Side-chain replacements in a nanobody directed at a DUF3791 protein

The target is a DUF3791 domain-containing protein from Oscillospiraceae, and the sequence used may represent one domain of it.

Target sequence: MSRETTEFVIYIINEVANTRGLYPSKVYKVMESTGCISKYLIPFYDVLHSMSSQSVVEDVLEYVTSRGESL

The site is a largely helical surface with intervening loop residues, mixing aromatic, aliphatic and charged side chains. The binder is a 118-residue nanobody (VHH).

Starting design: EVQLVESGGGLVQPGGSLRLSCTASGMIDIIKFMGWYRQAPGNQRELAATILSNGGTIYADSVKGRFTISRDKNTVYLQMNSLKPEDTAVYYCHLFVKLPSGIYDPYWGQGTQVTVSS

Predicted complex (target, then binder):
Amino acid sequence: MSRETTEFVIYIINEVANTRGLYPSKVYKVMESTGCISKYLIPFYDVLHSMSSQSVVEDVLEYVTSRGESL
Amino acid sequence: EVQLVESGGGLVQPGGSLRLSCTASGMIDIIKFMGWYRQAPGNQRELAATILSNGGTIYADSVKGRFTISRDKNTVYLQMNSLKPEDTAVYYCHLFVKLPSGIYDPYWGQGTQVTVSS
Repeated sequence: MSRETTEFVIYIINEVANTRGLYPSKVYKVMESTGCISKYLIPFYDVLHSMSSQSVVEDVLEYVTSRGESL
Repeated sequence: EVQLVESGGGLVQPGGSLRLSCTASGMIDIIKFMGWYRQAPGNQRELAATILSNGGTIYADSVKGRFTISRDKNTVYLQMNSLKPEDTAVYYCHLFVKLPSGIYDPYWGQGTQVTVSS
């Protein structure tokens, strides 16, 4: 995983955490366990980093919620 | 189950043109984005072009000005003009959707070969 992709993943984790008032460690665990990081953020980095962070955060929340988690 | 059907690949001389198409079928609520990645032998799969649900487009720098992506309902088209040998690759349709169940999932086509050689 490239430096740019790693920085993007960390950035999105923190944006989700800030939006929902959660600890980043909880957000990371949920995003990791649902496959949001490995199957969505990393493979589509080239598309996602060009989108607004708000749009990506909303999609992440939908992604994890659809898999039975809550953030 | 969502299925992707790709077409339009082939062999073309440098400077030539090809038009790829990819149709998504199955039960889909929302297409979030749809487009094309490509993979040349020995390389990693890389973005070529994607169209977003709002109509916005994203292109790799290497194809800007030569490739045009467009969408009509569940079909995405890639017009590839001024083709170069370095455009030789397997082109994979990609799709990120919301299903009627509420699940968000990525899908990949099986790939279509584009070969640009003199």

Residues are numbered sequentially along each chain, not by an antibody scheme. All structures and effects on binding described here are computed predictions, not measurements. Each design makes one replacement in the reference, the best binder so far, which is initially the starting design.

1. Changing threonine 50 to glycine in CDR2 is predicted to impair binding. Thr50 rests against the target's Val47, and glycine has no side chain to offer it. The variant cannot be placed reliably on the target, so the lost contact is only a likely cause.

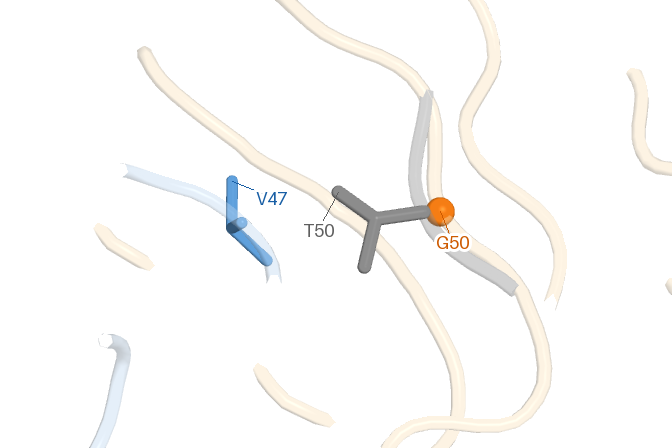
Threonine 50 to glycine near Val47, with the variant laid onto the earlier pose; close-ups show the old side chain in gray, the new in orange and target residues in blue. These views use one predicted model apiece and draw its polar contacts as dashes; a bond that most other predictions lack is treated as absent in the text.

2. With isoleucine 103 to tyrosine in CDR3, predicted affinity is essentially unchanged. Ile103 only grazes the target's Ser66 and Arg67, while the larger ring lies against both. The added contact brings no evident benefit, and the reference stands.

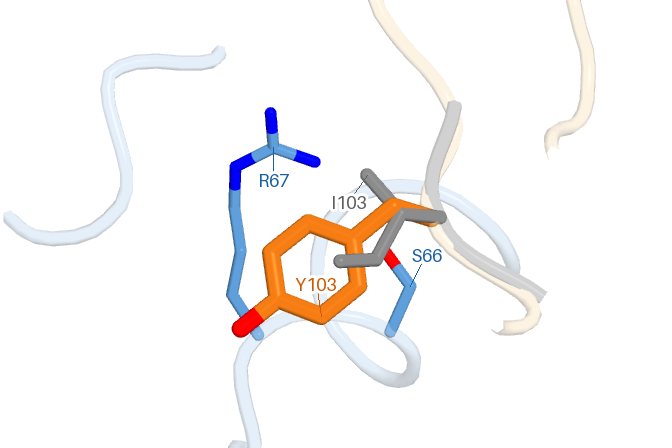
Isoleucine 103 to tyrosine, beside the target's Ser66 and Arg67.

3. Predicted affinity decreases sharply on replacing phenylalanine 33 with glutamate in CDR1. The original ring sits among the target's Tyr40, Phe44 and Val47. The variant has no dependable pose, but burying a carboxylate in such a nonpolar patch would probably be costly.

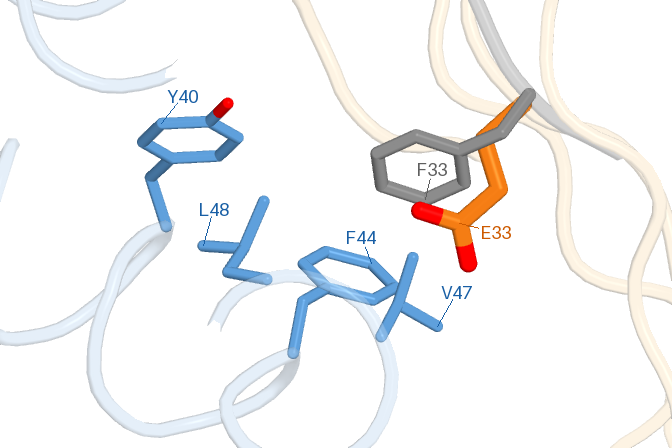
Phenylalanine 33 to glutamate, laid onto the earlier pose, with the target's Tyr40, Phe44, Val47 and Leu48.

4. For threonine 50 to tryptophan, predicted affinity is lower. The model gives no trustworthy arrangement to compare with the threonine's contact on the target's Val47. Since glycine also fares worse, the space may suit a small side chain while excluding an indole.

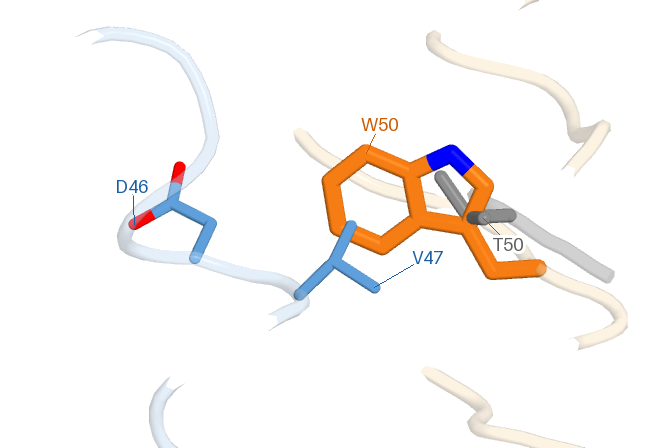
Threonine 50 to tryptophan, near the target's Asp46 and Val47.

5. Phenylalanine 33 to isoleucine is predicted to impair binding, though less severely than glutamate. The pose is again uncertain. Isoleucine is nonpolar, but its shorter, branched side chain may not span the target's Tyr40, Phe44 and Val47 as a flat ring does.

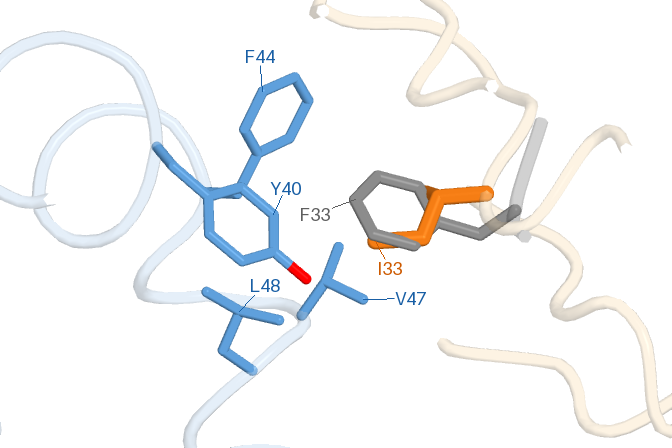
Phenylalanine 33 to isoleucine, among the target's Tyr40, Phe44, Val47 and Leu48.

6. Predicted affinity increases with proline 106 to valine in CDR3. Proline contacts only the target's Phe44, whereas valine reaches Tyr40 as well, and the binder's framework Tyr37 gains packing against the target's Pro43. Fuller coverage of the aromatic patch plausibly explains the gain. This design becomes the reference.

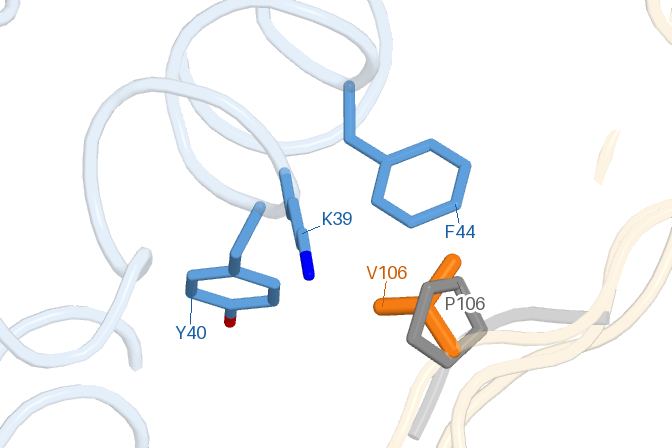
Proline 106 to valine, with the target's Lys39, Tyr40 and Phe44.

7. Valine 97 to alanine in CDR3 leaves predicted affinity about the same. Neither residue makes a persistent contact with the target, so trimming this side chain takes nothing directly from the interface. Val97 is retained.

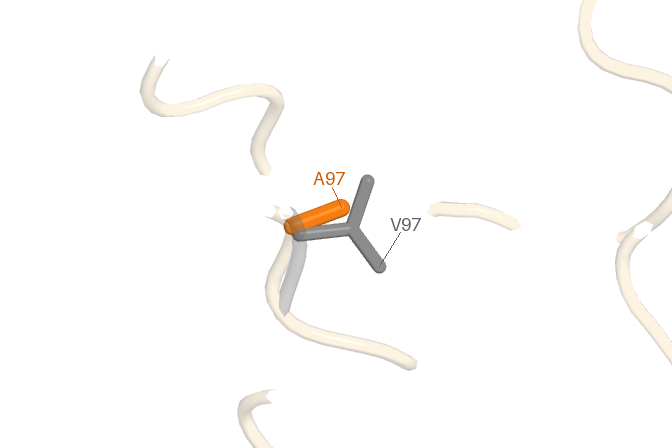
Valine 97 to alanine, with no target residue close enough to be drawn.

8. On changing phenylalanine 96 to tryptophan in CDR3, predicted affinity decreases. Phe96 lies against the target's Tyr40 and Asp59, and the indole keeps Tyr40 but trades Asp59 for Tyr63. The binder's Leu47 gains contact with the target's Val47 and its Tyr104 hydrogen-bonds to Glu62, while its Tyr37 loses packing on Pro43. The larger ring may shift the interface unfavorably.

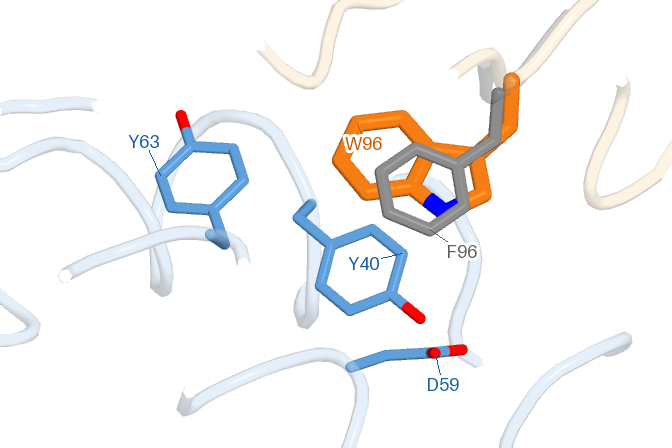
Phenylalanine 96 to tryptophan, with the target's Tyr40, Asp59 and Tyr63.

9. Predicted affinity holds steady for isoleucine 103 to valine. In the current reference Ile103 packs against the target's Ser66, and the shorter valine merely brushes Ser66 and Arg67. The isoleucine's contact therefore seems to contribute little.

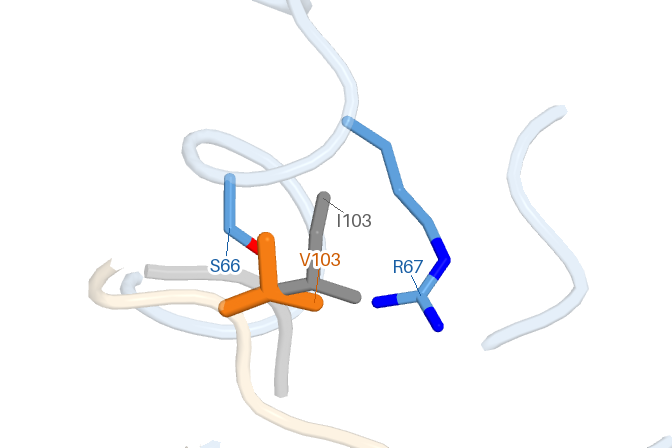
Isoleucine 103 to valine, beside the target's Ser66 and Arg67.

10. Isoleucine 103 to lysine also has no clear effect on predicted affinity. Packing on the target's Ser66 gives way to a positive charge near Arg67, and the binder's Tyr37 loses its packing on Pro43. A flexible lysine may limit repulsion by turning toward solvent. The reference is kept.

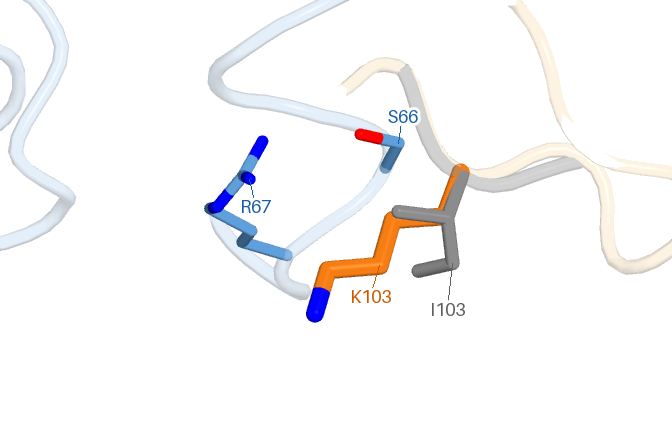
Isoleucine 103 to lysine, beside the target's Ser66 and Arg67.

11. With isoleucine 58 to valine in CDR2, predicted affinity is comparable to that of the reference. Ile58 rests on the target's Val47 and Ser50, while valine only skims Asp46 and Ser50, and the binder's Tyr37 no longer packs on Pro43. These contacts appear dispensable, although Ile58 stays.

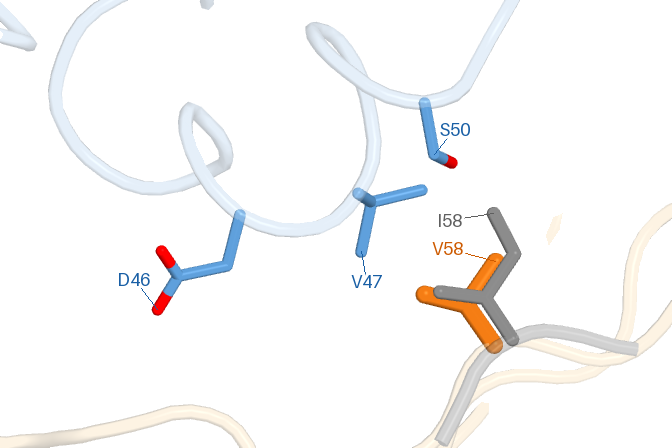
Isoleucine 58 to valine, near the target's Asp46, Val47 and Ser50.

12. Predicted affinity is higher for isoleucine 103 to leucine. Leucine extends the contact from the target's Ser66 to Arg67, although the binder's Tyr37 loses packing on Pro43. Tyrosine reached both residues without benefit, so the contacts alone do not explain the gain; leucine's shape may simply fit better. This design is the new reference, carrying Leu103 and Val106.

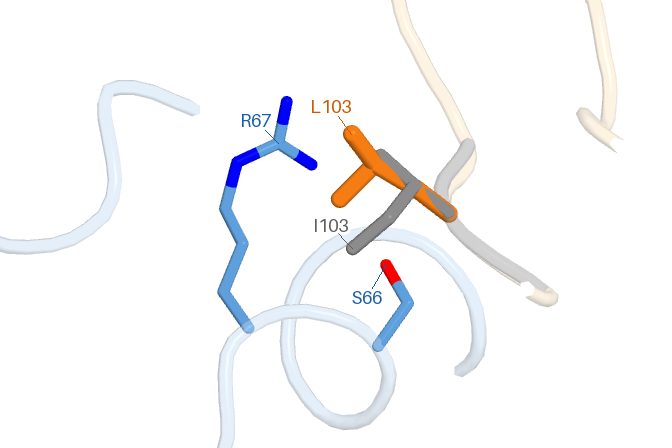
Isoleucine 103 to leucine, beside the target's Ser66 and Arg67.

13. Replacing leucine 103 with tyrosine is predicted to impair binding. Both side chains lie against the target's Ser66 and Arg67, though with tyrosine the binder's Phe96 loses a contact with Tyr63. The result agrees with design 2, since tyrosine only matched the isoleucine that leucine has since surpassed.

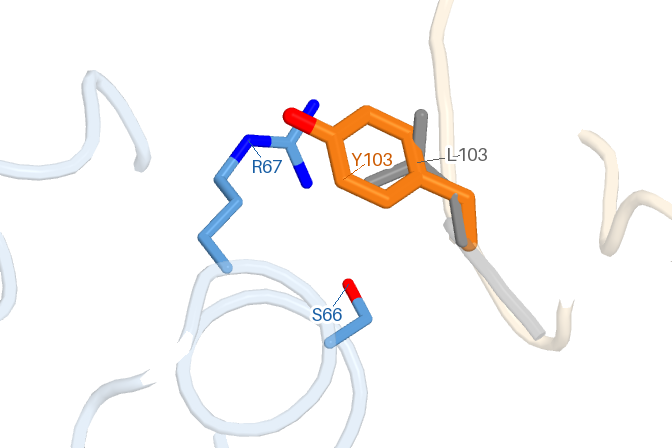
Leucine 103 to tyrosine, beside the target's Ser66 and Arg67.

14. For phenylalanine 33 to valine, predicted affinity is much lower. In this reference the ring touches the target's Leu48 as well as Tyr40, Phe44 and Val47. The variant has no reliable pose, but valine is presumably too small to fill this hollow.

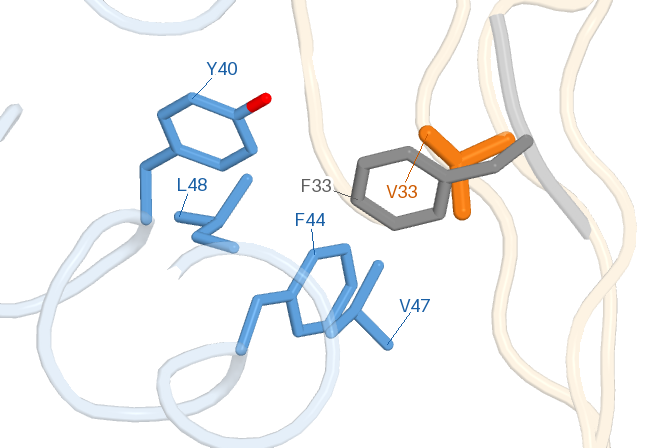
Phenylalanine 33 to valine, among the target's Tyr40, Phe44, Val47 and Leu48.

15. Phenylalanine 33 to tyrosine is predicted to impair binding severely. Tyrosine keeps the target's Tyr40 and reaches Met51, but gives up Phe44, Val47 and Leu48. The binder's Tyr37 and Tyr104 lose packing on Phe44 and Tyr63, respectively. New contacts from the binder's Lys32 to Glu62 (a salt bridge) and from its Leu47 to Val47 do not compensate. The hydroxyl probably cannot be accommodated in the nonpolar hollow, displacing the ring.

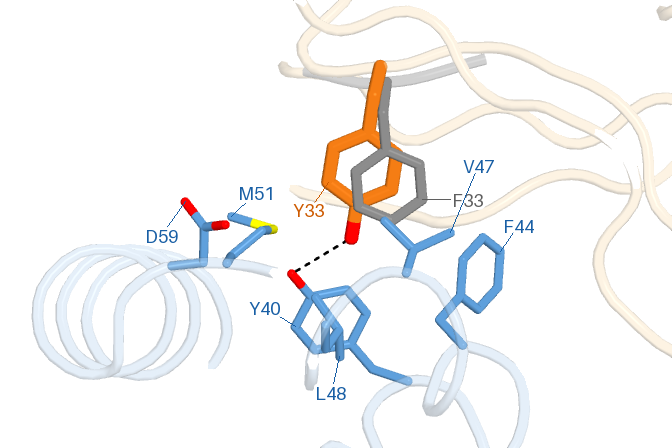
Phenylalanine 33 to tyrosine, with the target's Tyr40, Phe44, Val47, Leu48, Met51 and Asp59.

16. When threonine 50 to tryptophan is tested in the current reference, predicted affinity decreases steeply. Again no credible pose emerges. The CDR3 replacements evidently do not relieve the presumed crowding where threonine meets the target's Val47.

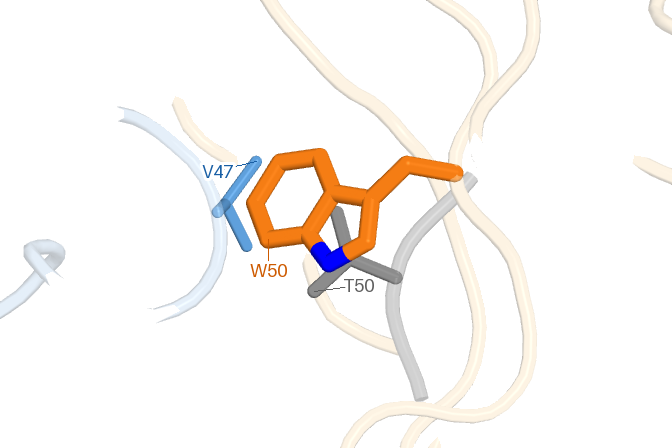
Threonine 50 to tryptophan, near the target's Val47.

17. Predicted affinity is far lower with tyrosine 104 to glycine in CDR3. Backbone hydrogen bonds to the target's Ser66 and Arg67 survive, but packing on Glu62 and Tyr63 disappears. The binder's Lys32 and Lys98 both form salt bridges with Glu62, and Lys98 packs against it too. These apparently cannot offset the missing side chain, and glycine may also loosen the loop.

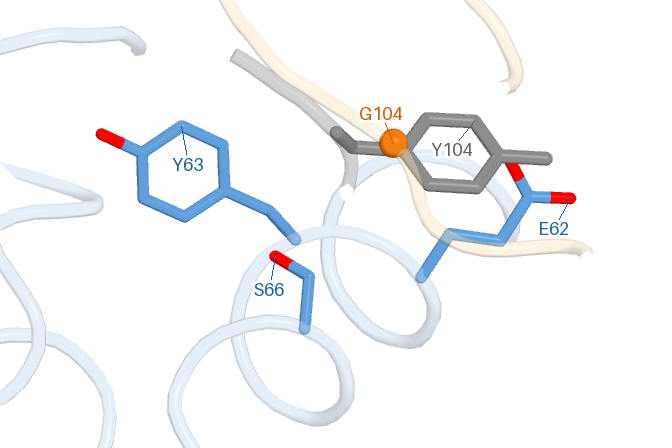
Tyrosine 104 to glycine, with the target's Glu62, Tyr63 and Ser66.

18. Phenylalanine 96 to tryptophan, repeated in this reference, is predicted to impair binding. Phe96 here touches the target's Tyr40, Asp59 and Tyr63, and tryptophan keeps only the two tyrosines. As in design 8, the Asp59 contact is lost and the binder's Tyr104 gains a hydrogen bond to Glu62, again suggesting that the indole fits less well.

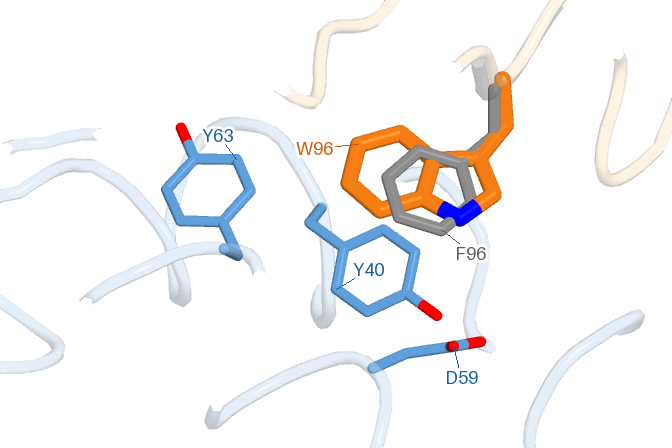
Phenylalanine 96 to tryptophan, with the target's Tyr40, Asp59 and Tyr63.

19. With tyrosine 104 to valine, predicted affinity increases greatly. Valine preserves both the packing on the target's Glu62 and Tyr63 and the backbone hydrogen bonds to Ser66 and Arg67. The binder's Lys32 and Lys98 gain salt bridges to Glu62, and Lys32 packs on Asp59, while Phe96 loses contact with Tyr63. Glycine allowed the same salt bridges, so valine's advantage probably lies in admitting the lysines while still covering the target surface. This design becomes the reference.

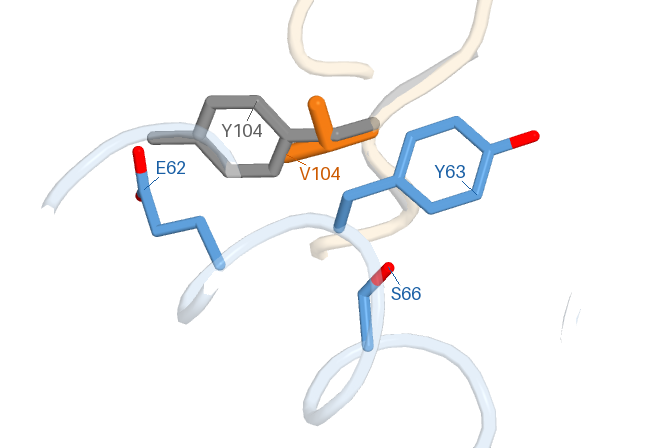
Tyrosine 104 to valine, with the target's Glu62, Tyr63 and Ser66.

Design 19 is the best overall, carrying Leu103, Val104 and Val106. Its interface is modelled with confidence, and its predicted affinity is far higher than that of the starting design.

Final design: EVQLVESGGGLVQPGGSLRLSCTASGMIDIIKFMGWYRQAPGNQRELAATILSNGGTIYADSVKGRFTISRDKNTVYLQMNSLKPEDTAVYYCHLFVKLPSGLVDVYWGQGTQVTVSS

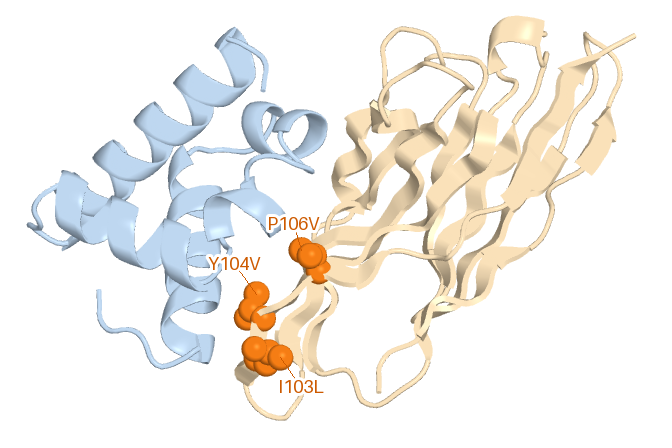
The final complex, with the target in pale blue, the binder in pale orange and side chains that differ from the start as orange spheres.

The predictions favor a binder that closely covers the target's nonpolar patch of Tyr40, Phe44, Val47 and Leu48. Binder position 33 needs phenylalanine, which outperforms every alternative tried, even tyrosine. Phenylalanine at 96, threonine at 50 and valine at 106 suit the surrounding surface, while Tyr37, His94 and Trp108, none of them varied, also rest on the target's Phe44.

Along the target's helix from Asp59 to Arg67, the predictions favor aliphatic side chains in CDR3: leucine at 103, and valine at 104, whose backbone hydrogen-bonds to the target. Complementary charges accompany them, with the binder's Lys32 meeting Asp59 and Glu62, Lys98 meeting Glu62 and Asp105 meeting Arg67, although these were not tested individually. Positions 58 and 97 tolerate modest trimming. The changes to avoid are charge, a hydroxyl or a smaller side chain at 33, tryptophan at 50 or 96, and glycine at 50 or 104.